Client: Which surface of the target, a regulatory protein from Gammaproteobacteria, does this antibody Fv cover?

Target: MENLKHIIDSLGAAKVADLCGLSVRAVYKWRTSNSLPRTEYTGETRYSEILSQALEGSVSAEEIRHFSKPIKSGSAIIA

Starting design: VH: QVQLQESGPGLVKPSETLSLTCAVSGHSIDEDYLWGWIRQPPGRGLEWIGSIYITGNTDTNPSLKSRATISVDTSKNQFSLKLNSVTAADTAVYYCAREDLEREAVDYWGQGTLVTVSS VL: DIQLTQSPSFLSASVGDRVTIICRASQGTDDPVAWYQQKPGKAPKLLIYANDILESGVPSRFSGSGSGTEFTLTISSLQPEDFATYYCQQDTDDRLTFGQGTKVEIK

Computed backbone of the complex, before any changes:
């Protein structure tokens, strides 16, 4: 099943960090949460496009954003 | 239960290298955590030195990046700190730490080891 | 560079008092704050993570709140074992940052 954790493991966290201009710490947080940051969904960042290009288009940026969306809990703020 | 234990010399001469090891028990070093070093000069606050992931990738406090090296040995379930070219300003209690990536907090600390930099 | 500033740096209080410590970040981010208690000669101990979630085994008199640039730790009724130094901490995308600490002493 495609998800953000598997994409990061496939590309390598260090490569993802370099491509996105981030620390590896940020990428490890994405991997653990299986989600991209809020800024991706406000349009402030284009990480999903960078990831899709690194995968040579095998997963589209829209698909990556879709399955990487942070999950809101109906009972708690834990996500 | 998880325990972290620092070891290394308590006295280091100026200009030499401070070297510490953290032994982890009750939990294997794994992908759900970062493993970090945090120091506290006597009577002062906490300063993060850096963290390492199981793959060997590190993040280091920019103020220390030129001097600090953190390494991990998963076969021994240990991680280590080397701090080069020390001065009296590096005198501190050094803590090793487990950083929970999900909770974004340090959930286990070592007991701390005082390292004094003195002639 | 995000800096965390705690207020007050020092407070003197009596058993039974309500104590509030403020942690202010120099920039607003989505990153949560954790709080630690440190007694002399001991390592810090995690009290609260994700702004307001109590760590297991922490008494319910401790609570956290806040978002953006201002976060609080509250002790609703101070007990003798609560005299300690308290630190806030943020886990940002590239580092851990700690506040300078708040020492709570017996009046």
């Amino acid at each position: 099943m495609e998800n953000l954790k598997h994409i990061i493991d496939s590309l390598g966290a260090a490569k993802v960090a370099d491509l996105c201009g981030l620390s590896v710490r940020a990428v490890y947080k994405w991997r653990t949460s299986n989600s991209l940051p809020r800024t991706e969904y406000t349009g402030e960042t284009r990480y999903s496009e960078i990831l899709s290009q690194a995968l040579e288009g095998s997963v589209s940026a829209e698909e990556i954003r879709h399955f990487s969306k942070p999950i809101k809990s109906g009972s708690a703020i834990i996500a | 239960q998880v325990q972290l234990q620092e070891s290394g010399p308590g006295l280091v001469k100026p200009s030499e290298t401070l070297s510490l090891t953290c032994a982890v028990s009750g939990h294997s070093i794994d992908e759900d955590y970062l493993w970090g070093w945090i120091r506290q000069p006597p009577g002062r606050g906490l300063e993060w030195i850096g963290s390492i992931y199981i793959t060997g990738n590190t993040d280091t406090n920019p103020s220390l990046k030129s001097r600090a090296t953190i390494s991990v040995d998963t076969s021994k379930n240990q991680f280590s700190l080397k701090l080069n070219s020390v001065t009296a300003a590096d005198t501190a209690v050094y803590y090793c730490a487990r950083e929970d990536l999900e909770r974004e907090a340090v959930d286990y600390w070592g007991q701390g080891t005082l390292v004094t930099v003195s002639s | 560079d995000i800096q965390l500033t705690q207020s007050p740096s020092f407070l003197s209080a009596s058993v039974g008092d309500r104590v509030t410590i403020i942690c202010r970040a120099s920039q607003g981010t989505d990153d949560p704050v954790a709080w630690y208690q440190q007694k002399p000669g001991k390592a810090p101990k995690l009290l609260i993570y994700a702004n307001d979630i109590l760590e297991s085994g922490v008494p319910s008199r401790f609570s956290g709140s806040g978002s953006g640039t201002e976060f609080t730790l509250t002790i609703s009724s101070l007990q003798p074992e609560d005299f300690a130094t308290y630190y806030c901490q943020q886990d940002t995308d590239d580092r851990l940052t700690f506040g300078q600490g708040t020492k709570v002493e017996i009046k």

Consultant: A mostly helical patch, where Arg25 and Lys29 meet acidic binder side chains and Tyr28 lies against the VH loops. Numbering is sequential along each chain. All structures and binding outcomes here are predictions, with no affinity measurements behind them.

Client: What does round one do, with VH L34T, VL D31A and VL D91E?

Consultant: VH Leu34 rests against target Arg25, VL Asp31 grazes Lys29, and VL Asp91 forms salt bridges with both. The variant scores far below the start. It has no reliable placement, so blame cannot be divided.

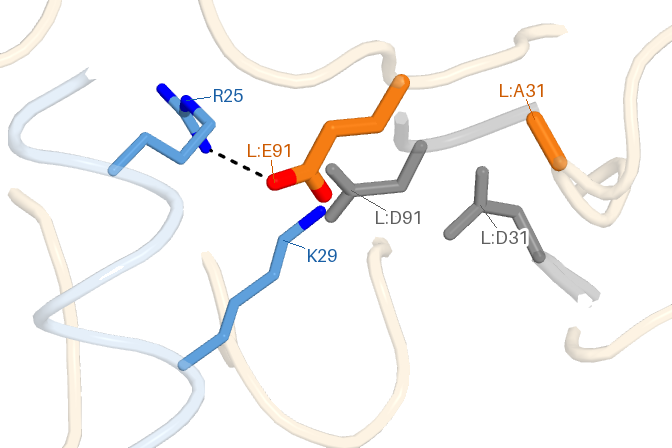
VL D91E and D31A near target Arg25 and Lys29, with old side chains gray, new ones orange and target residues blue. These views use one predicted model apiece and draw its polar contacts as dashes; some don't hold up in repeat predictions, and the text doesn't count them.

Client: And VH D32G with VH L101F?

Consultant: Asp32 has no stable contact, while Leu101 touches target Tyr28 and Thr32. This pair scores far above the start and becomes the running best. Gly32 and Phe101 both meet Tyr28. VH Tyr53 takes over hydrogen bonding to it from VH Thr55 and Asn57, and also reaches target Ala14 and Val24. Removing the aspartate may give the loops room to resettle, though neither mutation is isolated.

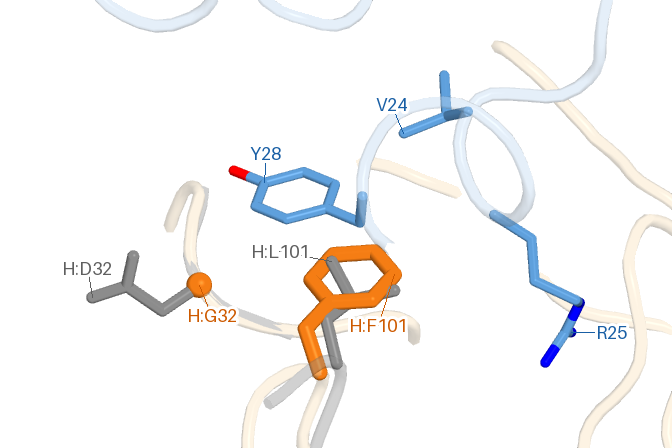
VH L101F and D32G near target Val24, Arg25 and Tyr28, with the old binder overlaid on the new pose.

Client: What about VL P32D and VL D91Q?

Consultant: Pro32 skims target Lys29, and Asp91 pairs with Arg25 and Lys29. The result scores below the running best. Asp32 gains a salt bridge to Lys29, but VL Asp31 loses its own, and neutral Gln91 holds only Arg25. The added charge may merely displace an existing partner.

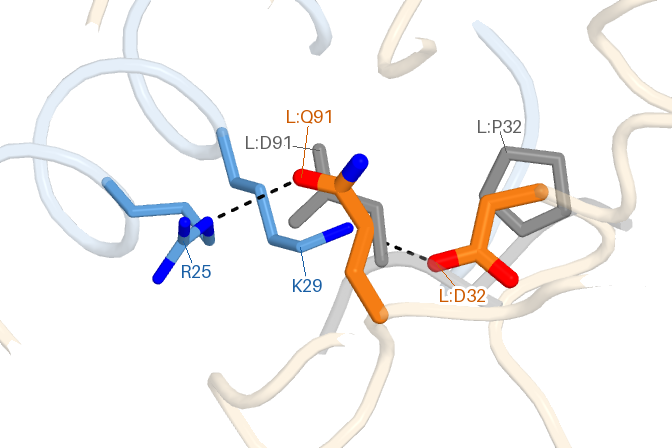
VL D91Q and P32D beside target Arg25 and Lys29.

Client: How do VH D59A and VH F101M fare?

Consultant: Asp59 makes a salt bridge to target Arg25, and Phe101 lies against Tyr28. Together they score far below the running best, with no dependable pose. Alanine cannot balance arginine's charge, a plausible cost, though methionine may contribute.

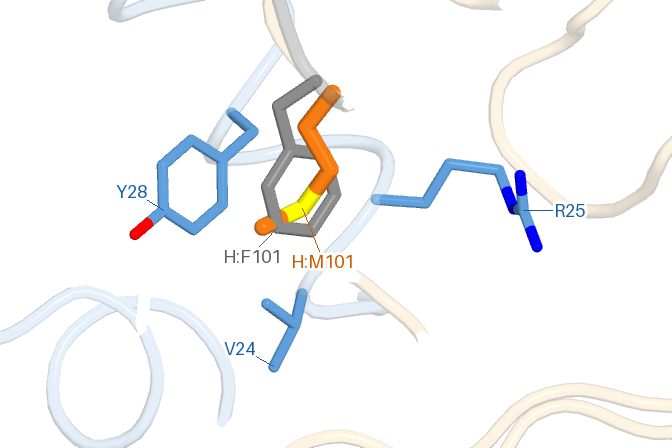
VH F101M near target Val24, Arg25 and Tyr28, overlaid on the earlier pose.

Client: Next come VH E31D, VH F101L and VL R95P.

Consultant: Glu31 lightly touches target Tyr28, Phe101 packs against it, and Arg95 brushes Arg25. The trio scores far below the running best. The pose shifts: Asp31 pairs with target Arg31, Leu101 meets Tyr28 and Thr32, and Pro95 has no lasting contact. VH Tyr53 loses Ala14, Val24 and its Tyr28 hydrogen bond, which may outweigh the new salt bridge.

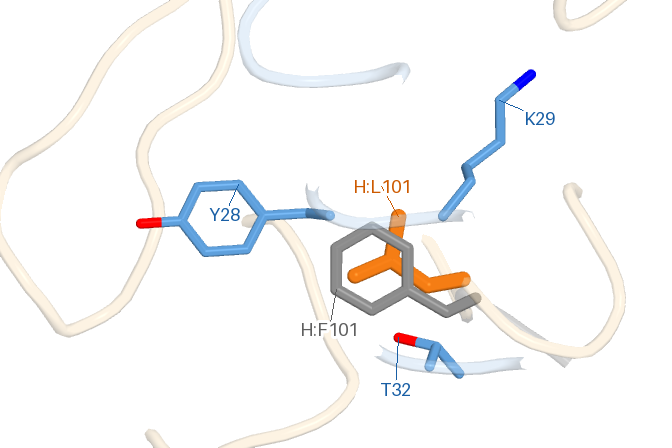
VH F101L near target Tyr28, Lys29 and Thr32, with the old binder overlaid on the new pose.

Client: What happens with VH T55G and VL R95K?

Consultant: Thr55 sits against target Ala14, and Arg95 only skirts Arg25. This round scores far below the running best, and its placement is uncertain. Glycine removes the side chain facing Ala14 and may loosen CDR-H2.

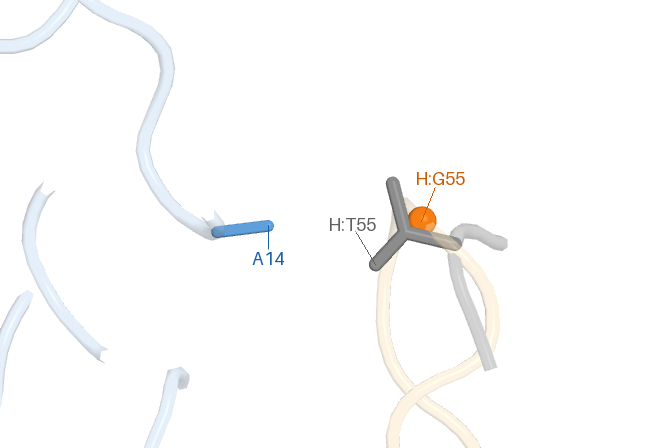
VH T55G beside target Ala14, overlaid on the earlier pose.

Client: And VH T55G with VL T92W?

Consultant: Besides Thr55 at Ala14, that replaces Thr92, at the fringe of target Arg25 and Lys29. Again the design scores far below the running best, without a trustworthy pose. The shared glycine is suspect, but tryptophan could also crowd the interface.

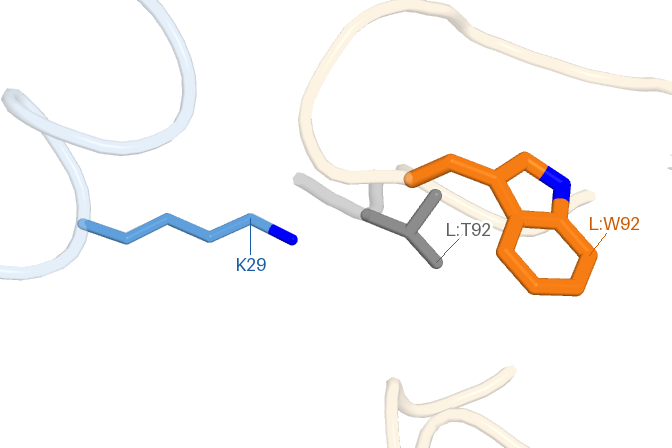
VL T92W beside target Lys29.

Client: Suppose VH F101L and VL R95P come by themselves?

Consultant: Phe101 contacts target Tyr28, and Arg95 grazes Arg25. They score below the running best. Leu101 again meets Tyr28 and Thr32, Pro95 is out of contact, and VH Tyr53 suffers the same losses. The drop is smaller than in round five, suggesting that VH E31D adds a penalty there.

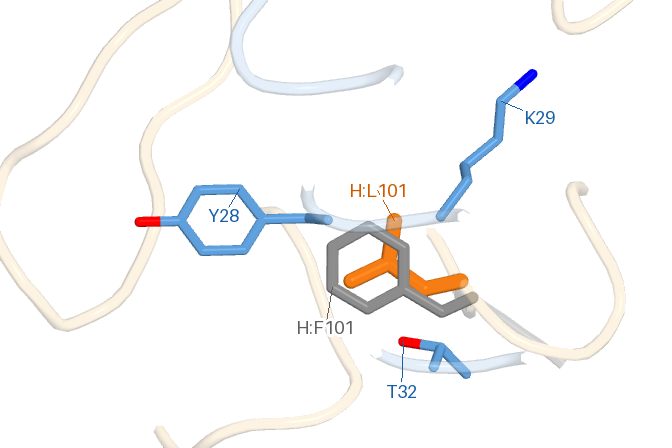
VH F101L by target Tyr28, Lys29 and Thr32, with the old binder overlaid on the new pose.

Client: What do VH N57H and VL D91S do?

Consultant: Asn57 hydrogen bonds to target Asp18 and touches Val24, while Asp91 bridges Arg25 and Lys29. The variant scores above the running best and replaces it. His57 keeps both contacts and adds packing against Ala14 and Asp18. Ser91 retains just a backbone hydrogen bond to Lys29. The ring's broader coverage may explain the gain, with neighboring acids making the lost salt bridges affordable.

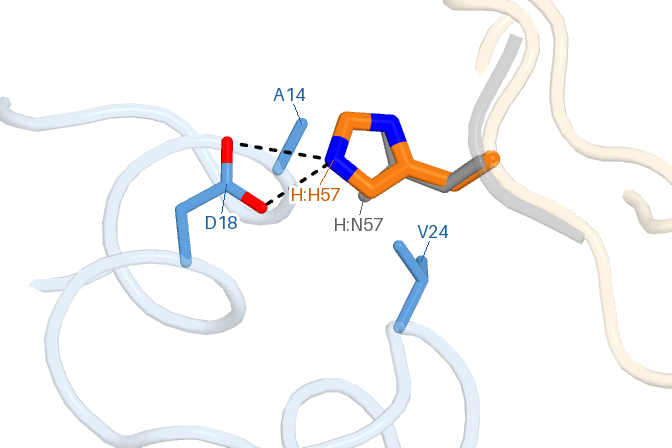
VH N57H among target Ala14, Asp18 and Val24.

Client: From there, VL S91H and VL R95D?

Consultant: Ser91 has that backbone bond to target Lys29, and Arg95 is marginal at Arg25. This combination scores below the running best. His91 leans on Arg25, Asp95 forms no salt bridge, and VL Asp93 loses its backbone bond to target Ala26. CDR-L3 may be slightly displaced.

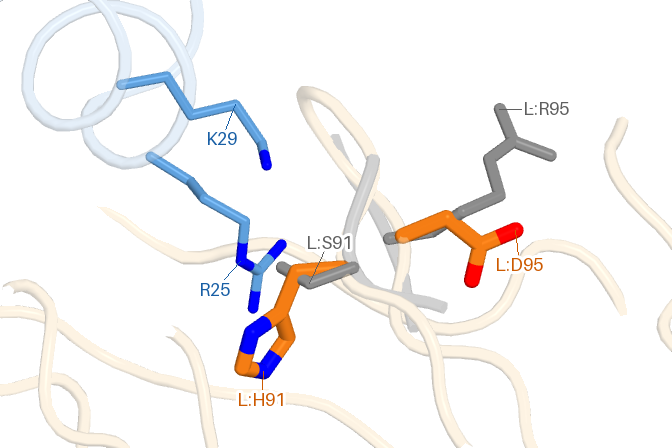
VL S91H and R95D near target Arg25 and Lys29.

Client: How about VH F101W with VL T92L?

Consultant: Phe101 packs against target Tyr28, and Thr92 brushes Arg25 and Lys29. The pair scores far below the running best. Both replacements keep the same partners, so the contacts leave this unexplained, though extra bulk is a possibility.

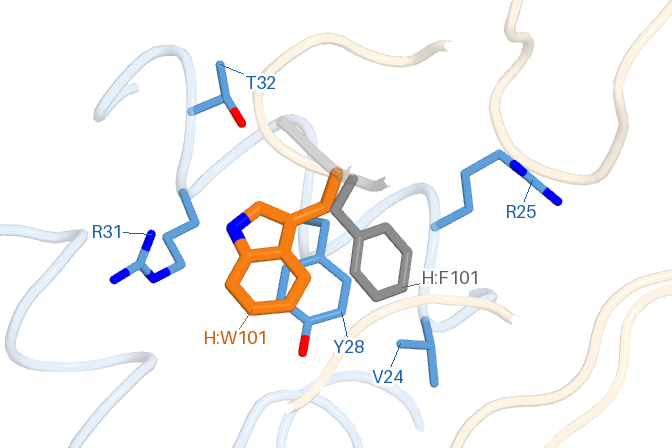
VH F101W near target Val24, Arg25, Tyr28, Arg31 and Thr32.

Client: And VL S91A with VL T92S?

Consultant: Ser91 binds target Lys29 through its backbone, and Thr92 has only its glancing contacts. These score level with the running best, which stays. Ala91 preserves the backbone bond and Ser92 adds one to Arg25, perhaps offsetting two losses: VH Asp59's salt bridge and VL Asp93's bond to Ala26.

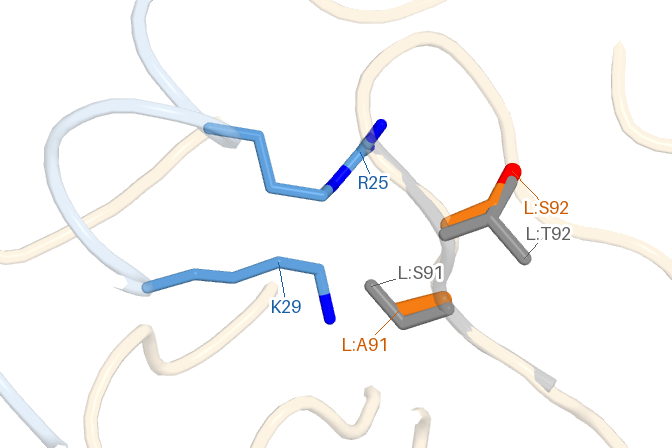
VL S91A and T92S beside target Arg25 and Lys29.

Client: What follows from VL D31Y and VL D93Y?

Consultant: Asp31 pairs with target Lys29, and Asp93 makes backbone bonds to Ser23 and Ala26. The design scores far below the running best. No convincing pose emerges, possibly because the tyrosines remove negative charge and add bulk beside a basic patch.

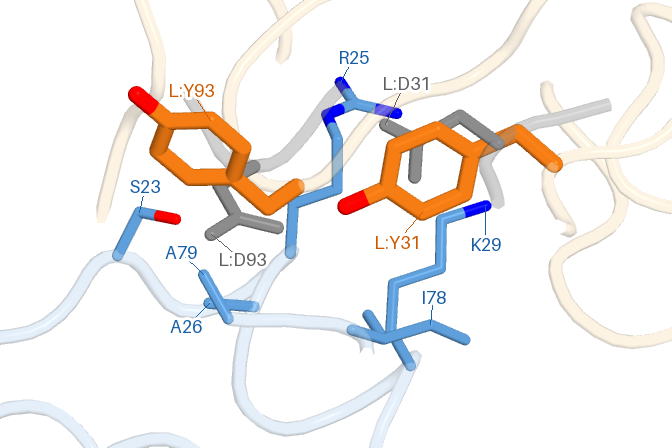
VL D93Y and D31Y with target Ser23, Arg25, Ala26, Lys29, Ile78 and Ala79.

Client: Then VL S91D and VL R95G?

Consultant: Ser91 offers its backbone to target Lys29, and Arg95 skims Arg25. This round scores far below the running best. Asp91 restores both salt bridges and Gly95 stays peripheral, but VH Leu34 loses Arg25, and VH Tyr53 loses Ala14 and its Tyr28 hydrogen bond. Since earlier running bests carry Asp91, a loop loosened by glycine is a reasonable suspect.

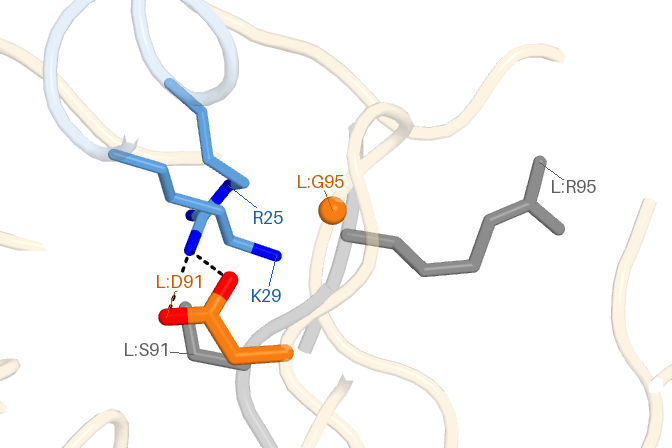
VL S91D and R95G near target Arg25 and Lys29.

Client: What about VH F101T and VL D30Y?

Consultant: Phe101 rests against target Tyr28, and Asp30 hardly reaches Arg38. The variant scores about even with the running best and is not kept. Thr101 still touches Tyr28 and adds a backbone bond to Thr32, while Tyr30 makes no steady contact. Position 101 apparently need not be aromatic.

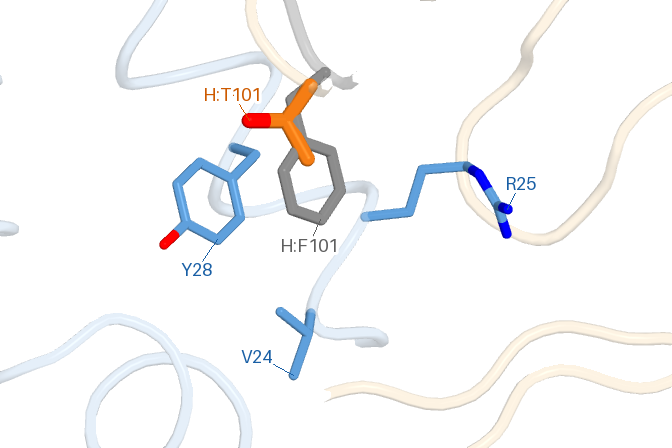
VH F101T near target Val24, Arg25 and Tyr28.

Client: And D30S, F101L and A105V, all in VH?

Consultant: Of these, only Phe101 consistently touches the target, at Tyr28. The set scores above the running best and is kept. Leu101 contacts Arg25 and Tyr28, VH Glu104 packs against Lys29, and VL Ser91 hydrogen bonds to Arg25, although VL Asp93's bond to Ala26 goes. Ser30 and Val105 stay out of contact but may shape the loops. Leucine's earlier setbacks both include VL R95P, so context probably matters.

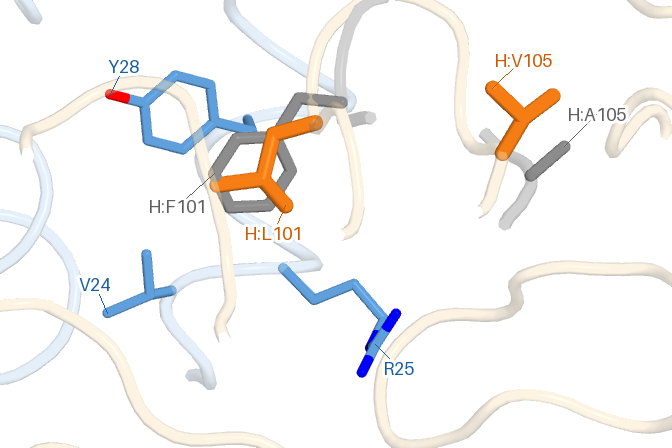
VH F101L and A105V near target Val24, Arg25 and Tyr28.

Client: Which design is best overall?

Consultant: This last one, with VH D30S, D32G, N57H and A105V plus VL D91S. It scores far above the start, with a confidently predicted interface.

Final design: VH: QVQLQESGPGLVKPSETLSLTCAVSGHSISEGYLWGWIRQPPGRGLEWIGSIYITGHTDTNPSLKSRATISVDTSKNQFSLKLNSVTAADTAVYYCAREDLEREVVDYWGQGTLVTVSS VL: DIQLTQSPSFLSASVGDRVTIICRASQGTDDPVAWYQQKPGKAPKLLIYANDILESGVPSRFSGSGSGTEFTLTISSLQPEDFATYYCQQSTDDRLTFGQGTKVEIK

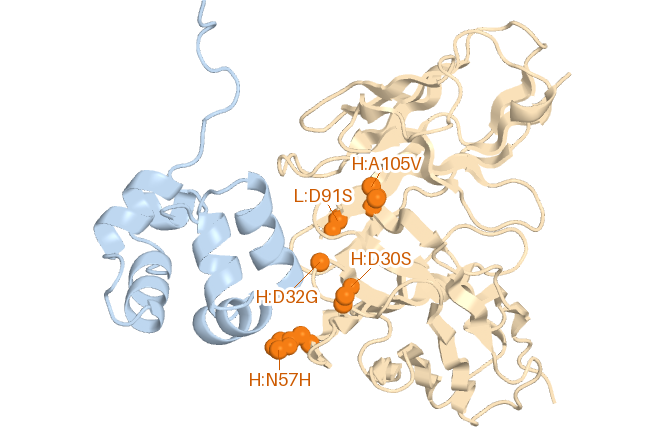
The final complex, with the target pale blue, the binder pale orange and side chains differing from the start as orange spheres.

Client: So what does this target want?

Consultant: The predictions favor acids around its basic pair: VH Asp59 and Glu99 for Arg25, and VH Glu104 and VL Asp31 for Lys29. Nonpolar VH Leu34 and Leu101 flank Arg25. Target Tyr28 takes hydrogen bonds from VH Tyr53 and the Gly32 backbone, while VH Tyr53, Thr55 and His57 cover the Ala14, Asp18 and Val24 surface. VL Asp93 meets Ser23 and Ala26, and a small residue suffices at VL 91.

They disfavor variants with glycine at VH 55, tryptophan at VH 101, bulky residues at VL 31, 92 or 93, or replacements for VL Arg95, although these mutations all come with others. Extra salt bridges do not appear to repay disturbed packing around VH Tyr53.